Engineer: How does a small protein cover a site that combines strand edges, which need backbone hydrogen bonds, with greasy helical side chains bordered by charges? The target is a Klebsiella pneumoniae class II aldolase/adducin family protein: ASDLLVLNADDESCAARPDVDATAWAIHGQIHQRLPDVRVVLHLHPVYTTSLACLATPQILPIDQNTARYFNRVAVDTLYGGMADTAAEGARLAGLLTDKRRLLMGNHGVLVTAPTIGEAFDDIWTLERACQILITAWSTGQPLKVL

The starting minibinder is: GDDDDDWRYFRFYDKDGDHITLIARPNNVSIHVDEDDIDKLFEKIAKFLAKALKNNDDDDKDARKFLKELLDEFLKKFKDFGFFDDDDLDFLFS

The predicted pose of the binder on its target:
């Protein structure tokens, strides 16, 4: 019953509060502040997308219609994704989303942005299935047929 | 005004300590979910939003309206994916 807080976005001390997730505050606050057309930010650790983010070169190759949808349309942050709890780090990540709606966060997970929650949800679902296809094909050790 | 800069922060926990963090303004929302199984993501989000509505009855009518609209949009899309039928939805609100 006491889980609701009303916090001012300009109050930098909010990230230090023990009842606030500093990582969520730093990343999501900066994305919404810097990218005003972004209405929804969804951050998750789905298995196959996160597996892709753990590769040295986490690029979605176009090996079918689902993966082709994401070729060159996913930003990649290859930096180790430890403490993403500062406004400067949030601003850096938001910069990677200037012309992309998806961000693979190295060794961590993925973040998608969208105009609606339905679109964000569709996108993460479809992205995870594309990553599943790609990771599964890679696991065979056979050459990929890239479109 | 200054009220447009106010953020509504919700943090919800299940019994295993997993959580959803939701940061919302009138025109935008951020959802951070501690769940790696995409098939369970929809159910976890719906449960937490329903719990938030129940736990924030009339304390903040604007926040309640926002949470209800967000839950309605999510459940509409969730039905499109076919994860829940009407009986499952009744369970979530019981």
């Amino acid at each position: 019953a006491s889980d609701l807080l009303v916090l001012n976005a300009d109050d930098e001390s909010c990230a230090a509060r023990p009842d606030v997730d500093a990582t969520a505050w730093a990343i999501h606050g900066q994305i919404h502040q810097r990218l005003p057309d972004v209405r929804v930010v969804l951050h998750l650790h789905p298995v196959y997308t996160t597996s892709l983010a753990c590769l040295a070169t986490p690029q979605i190759l176009p090996i079918d219609q689902n993966t082709a949808r994401y070729f060159n349309r996913v930003a990649v942050d290859t930096l180790y994704g430890g403490m993403a709890d500062t406004a400067a780090e949030g601003a850096r990540l938001a910069g990677l989303l200037t012309d992309k709606r998806r961000l693979l966060m190295g060794n961590h997970g993925v973040l998608v942005t969208a105009p609606t929650i339905g679109e964000a949800f569709d996108d993460i679902w479809t992205l995870e299935r594309a990553c599943q296809i790609l990771i599964t094909a890679w696991s065979t050790g056979q050459p990929l047929k890239v479109l | 005004g200054d009220d447009d800069d106010d953020w509504r922060y919700f943090r919800f926990y299940d019994k295993d300590g997993d959580h959803i963090t939701l940061i919302a303004r009138p025109n935008n929302v951020s959802i951070h979910v501690d769940e790696d199984d995409i098939d369970k993501l929809f159910e976890k989000i719906a449960k937490f939003l329903a719990k938030a509505l129940k736990n924030n009855d009339d304390d903040d009518k604007d926040a309640r309206k926002f949470l209800k609209e967000l839950l309605d949009e999510f459940l509409k899309k969730f039905k499109d994916f076919g994860f829940f039928d009407d009986d499952d939805l009744d369970f979530l609100f019981s």

Analyst: It pairs its first and third strands with target strands and lays two helices over target Phe121 and Trp125. All structures here, and all verdicts on binding, are computed rather than measured.

Engineer: Any binding benefit from E35S+I38L?

Analyst: No predicted benefit or harm, so the start remains the incumbent. Loop residue 35 only grazes the target either way. In the first helix, Leu38 keeps isoleucine's contacts with target Trp125 and Glu128 but loses Ile124. Binder Asp36 also loses its backbone bond to target Val47, though new contacts elsewhere may compensate.

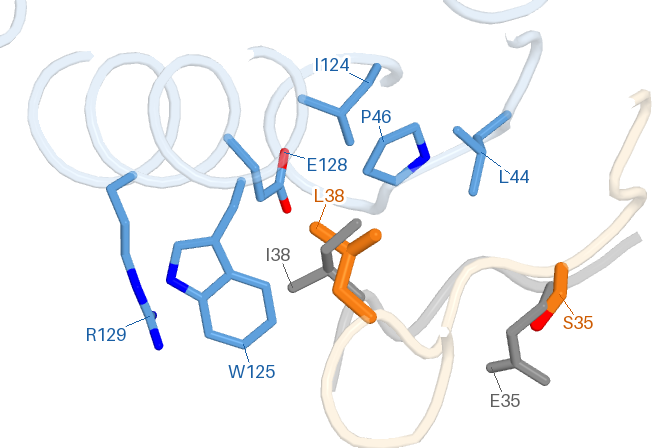
E35S+I38L near target Ile124, Trp125 and Glu128, with old side chains gray, new ones orange and target residues blue. These views use one predicted model apiece and draw its polar contacts as dashes; only those that persist from model to model count as bonds in the text.

Engineer: Does R11K+D36T leave binding unchanged?

Analyst: No, predicted binding rises, making this the incumbent. Loop residue Thr36 keeps the backbone bond to target Val47, and its packing shifts from there to His45. In the first strand, Lys11 gives up arginine's salt bridge to target Asp21, so that bridge seems dispensable. Neither swap can take sole credit.

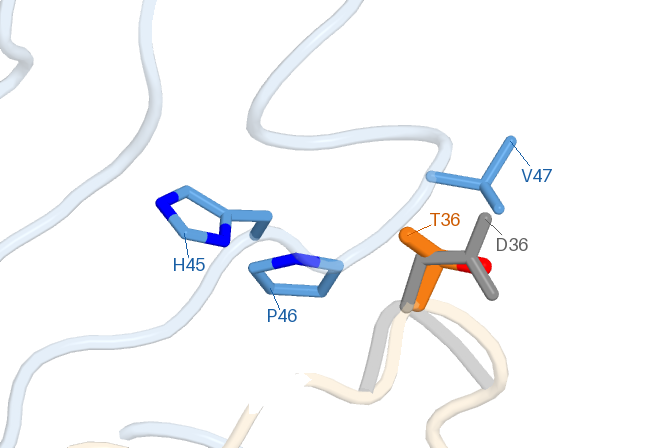
D36T beside target His45, Pro46 and Val47.

Engineer: H32T+N56A: good idea or bad idea?

Analyst: Good idea; modelled affinity rises and both swaps carry forward. In the binder's third strand, Thr32 retains histidine's contact with target His43 but not His45. Ala56 loses a faint touch on target Leu4. Threonine's branched side chain favors strands, which may help, but the contacts alone don't explain the gain.

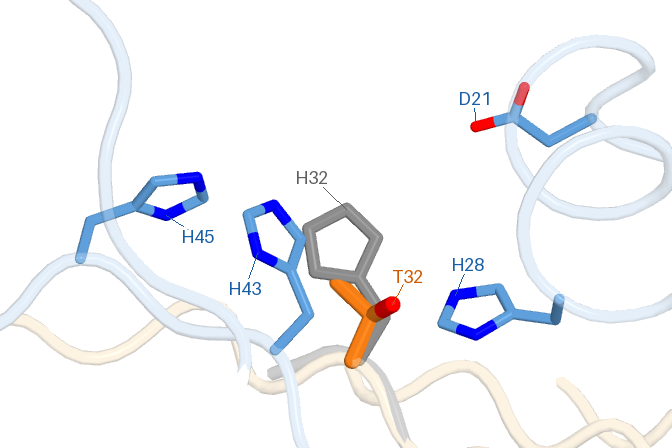
H32T with target His28, His43 and His45.

Engineer: Does W7H+S30P bring any benefit?

Analyst: None. It's a severe predicted liability, with no reliable bound arrangement, so the incumbent stays. Binder Trp7 normally reaches from a loop to target Ala9 and Trp25, while Ser30 hydrogen-bonds to target His28 and His32. Histidine offers less surface, and proline lacks both the hydroxyl and a backbone NH, plausibly disrupting the third strand.

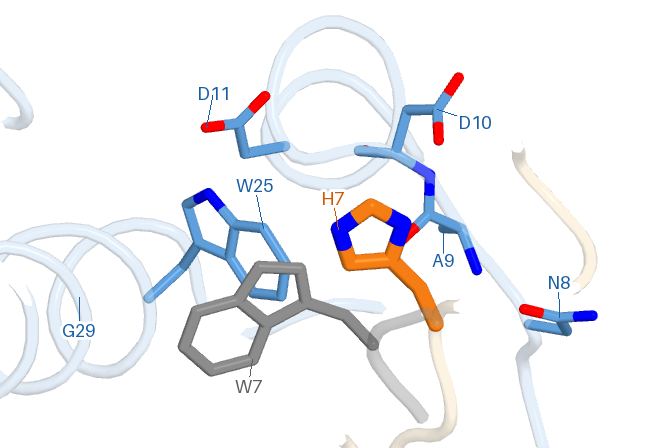
W7H laid onto the earlier pose, near target Ala9 and Trp25.

Engineer: Is binding unchanged by S30G+I38L?

Analyst: No, computed binding falls, and we keep the incumbent. Gly30 cannot make serine's hydrogen bonds to the target histidines. Leu38 trades target Ile124 for Pro46, and the Val47 backbone bond disappears, as does binder Asp39's salt bridge to target Arg129. Since I38L was tolerated earlier, I suspect glycine, though the backgrounds differ.

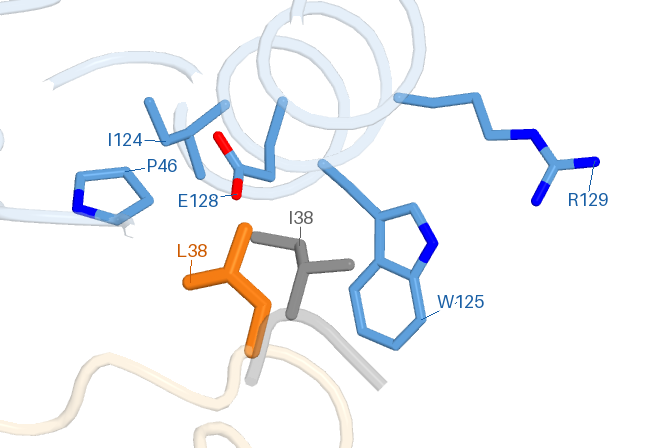
I38L among target Pro46, Ile124, Trp125 and Glu128.

Engineer: Is E35S+F78H a good idea?

Analyst: A bad one; predicted binding drops and both swaps are discarded. Residue 35 remains peripheral. In the second helix, His78 keeps phenylalanine's contact with target Phe121 but loses Gly118, and a polar ring may suit that greasy patch poorly. The Val47 backbone bond and binder Glu73's salt bridge to target Arg39 also vanish.

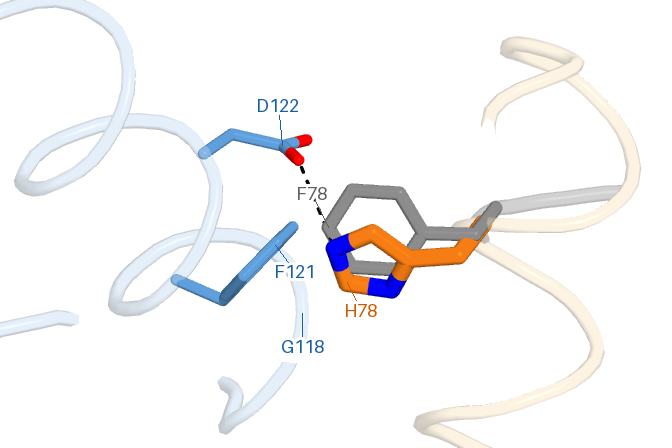
F78H beside target Gly118, Phe121 and Asp122.

Engineer: Any benefit from F74L+F78M?

Analyst: No benefit and no harm are predicted, so the incumbent stands. In the second helix, Leu74 retains target Phe121 but loses Ile117, and Met78 slips away from Gly118 and Phe121. Meanwhile binder Phe42 gains target Ile124. Apparently neither ring is essential when its replacement stays nonpolar.

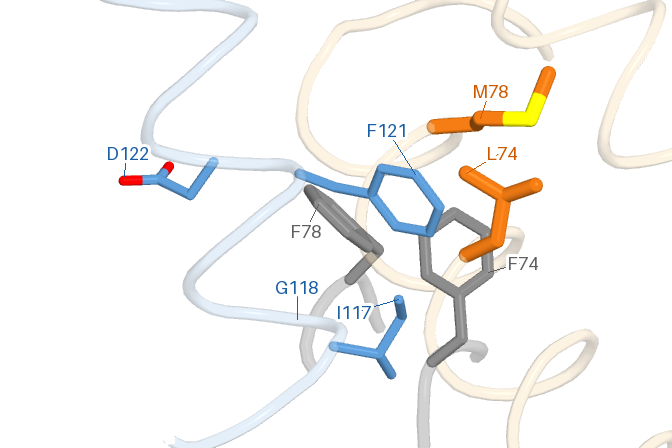
F74L+F78M facing target Ile117, Gly118 and Phe121.

Engineer: Does binding stay the same with W7Y+V29E?

Analyst: No, expected binding falls steeply, without a trustworthy pose, and the design is dropped. Tyrosine shrinks the ring that meets target Ala9 and Trp25. Binder Val29 normally rests against target Val40 and pairs its backbone with Arg39 and Val41, so glutamate could bury a charge there. Both steep drops replace Trp7, but both also alter the third strand.

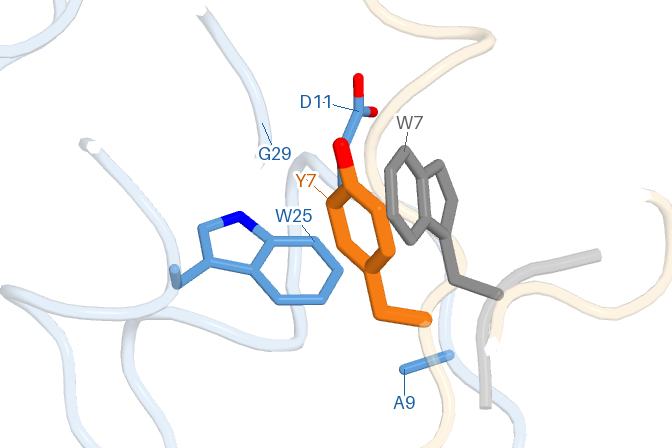
W7Y laid onto the earlier pose, near target Ala9 and Trp25.

Engineer: I31F+F74H: good or bad for binding?

Analyst: Bad, by the prediction; the incumbent holds. In the third strand, Phe31 preserves the backbone bonds to target Val41 and His43 and the contact with Leu42, but loses Ile117. His74 loses Ile117 too. Leu74 did so in a tolerated design, so histidine's polarity or the bulk of Phe31 seems the likelier cause.

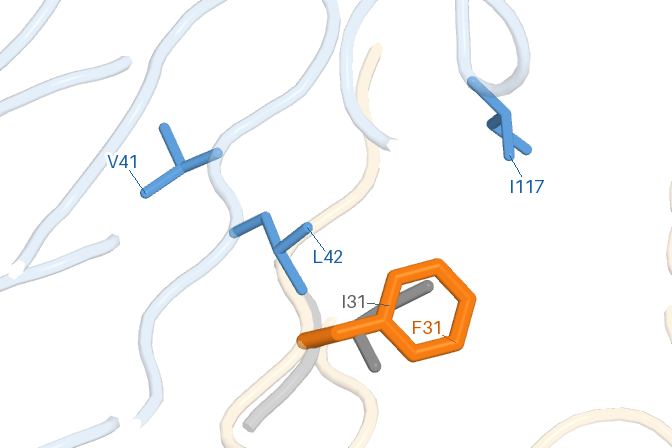
I31F beside target Val41, Leu42 and Ile117.

Engineer: Is there any benefit in F42I+E73Q?

Analyst: None; it's a predicted liability and is left behind. In the first helix, Ile42 meets target Trp125 instead of Phe121. In the second, neutral Gln73 loses the salt bridge to target Arg39 and shifts from Thr116 to Ile117. That bridge also vanishes with the tolerated F74L+F78M, so losing the ring may matter more.

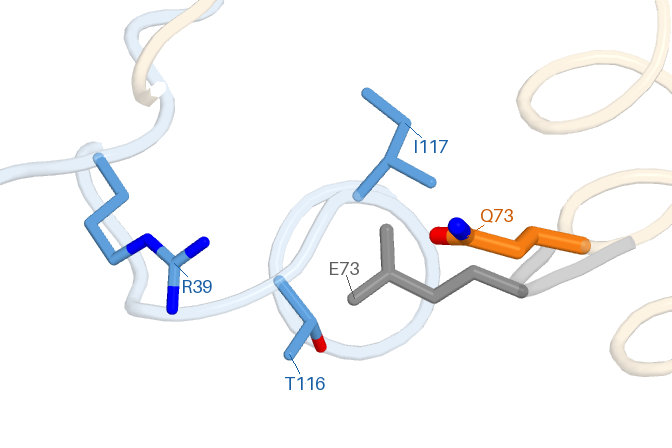
E73Q near target Arg39, Thr116 and Ile117.

Engineer: Does F81K leave binding unchanged?

Analyst: No, modelled binding goes up, giving a new incumbent. Neither side chain at this loop position holds a lasting target contact, so the effect is probably indirect, and lysine may simply suit solvent better. Binder Ile31 gains target Phe121 and binder Phe42 gains Trp125, while binder Phe74 loses Ile117.

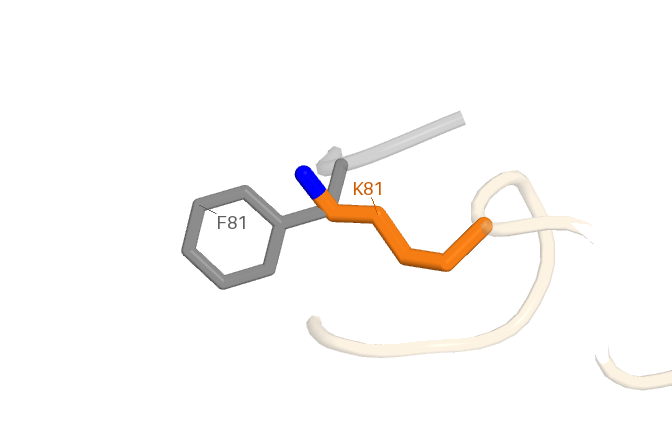
F81K with the old binder laid onto the new pose, and no target residue close enough to draw.

Engineer: Good idea or bad idea, D6M+I45M?

Analyst: Good idea; predicted affinity rises and both are kept. Binder Asp6 has no stable contact in its loop, whereas Met6 lies along target Val6, Leu7 and Asn8. In the first helix, Met45 meets target Phe121 just as isoleucine does. Added nonpolar coverage at position 6 is a plausible explanation, though that swap isn't isolated.

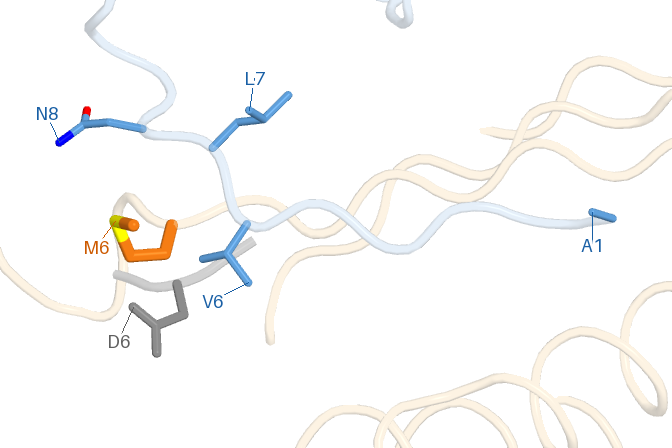
D6M alongside target Val6, Leu7 and Asn8.

Engineer: Does binding benefit from F10Q+N27G?

Analyst: No, it suffers in the prediction, so the incumbent remains. In the first strand, Gln10 still touches target Leu4 and adds a hydrogen bond to Ser2, but offers less nonpolar surface. Loop residue Gly27 loses asparagine's backbone bond to target Arg39, and binder Val29 loses its bond to target His32. Extra flexibility may loosen that stretch.

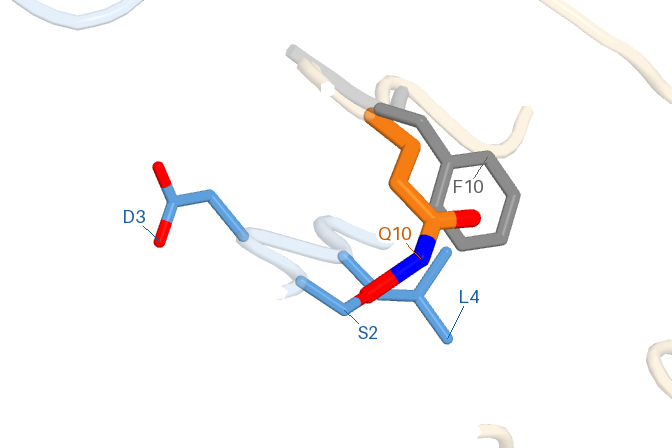
F10Q near target Ser2, Asp3 and Leu4.

Engineer: Is binding unaffected by I23L+N55K?

Analyst: No, computed binding improves, and this becomes the incumbent. In the second strand, Leu23 keeps target Trp25 and releases Ala24. In the first helix, Lys55 exchanges asparagine's hydrogen bond to target Ser2 for contact with Leu4, perhaps through its long hydrocarbon stem. Binder Asn28 also gains a hydrogen bond to target His32.

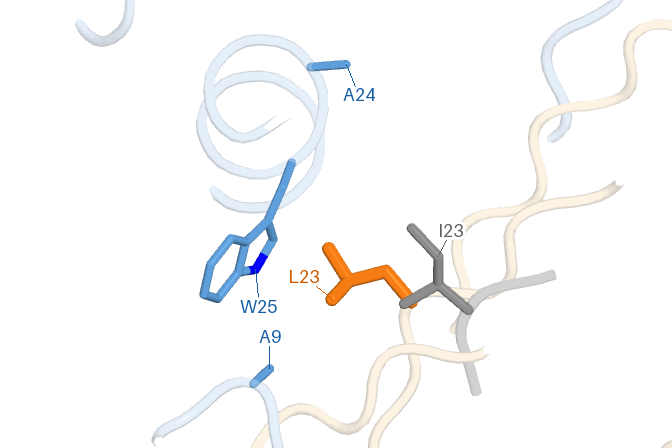
I23L beside target Ala24 and Trp25.

Engineer: And Y13F+K15F, good idea or bad?

Analyst: Bad idea; predicted binding drops, and neither swap stays. Binder Phe13 loses the backbone pairing that tyrosine makes with target Asp3. The missing hydroxyl isn't part of that bond, so the first strand may shift. Loop position 15 has no lasting contact either way, probably leaving its new ring exposed.

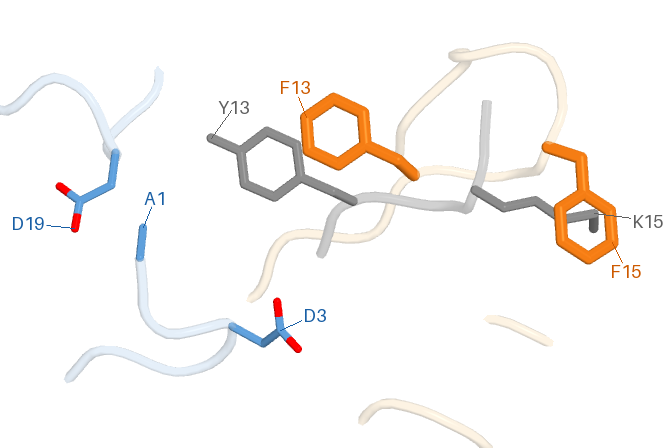
Y13F+K15F near target Ala1, Asp3 and Asp19.

Engineer: Which design comes out best overall?

Analyst: The one carrying D6M+R11K+I23L+H32T+D36T+I45M+N55K+N56A+F81K. It has a confidently modelled interface and is predicted to bind far better than the start: GDDDDMWRYFKFYDKDGDHITLLARPNNVSITVDETDIDKLFEKMAKFLAKALKKADDDDKDARKFLKELLDEFLKKFKDKGFFDDDDLDFLFS

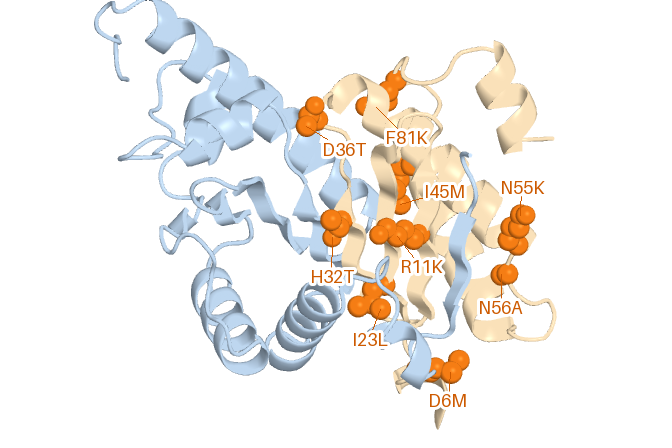
The final complex, with the target pale blue, the binder pale orange and side chains differing from the start as orange spheres.

Engineer: So what does this target want from a binder?

Analyst: The predictions favor backbone pairing along two edges. Binder Trp7, Tyr9, Lys11 and Tyr13 follow target residues 9 to 3, while binder Val29, Ile31 and Val33 follow target residues 39 to 43, with Thr36 bonding to Val47. They favor keeping the large ring at 7, branched nonpolar residues at 29 and 31, and Ser30's hydroxyl for the target histidines.

Over target Ile117, Phe121 and Trp125, they favor nonpolar side chains at binder positions 38, 41, 42, 45, 74 and 78, with Asp39 meeting target Arg129 at the rim. Methionine at 6 and lysine at 55 and 81 also suit the predictions.

They disfavor proline, glycine or charge at the paired positions 29 and 30, histidine on the greasy patch, and probably nonpolar rings left facing solvent. Most swaps come in pairs, so these individual preferences remain inferences.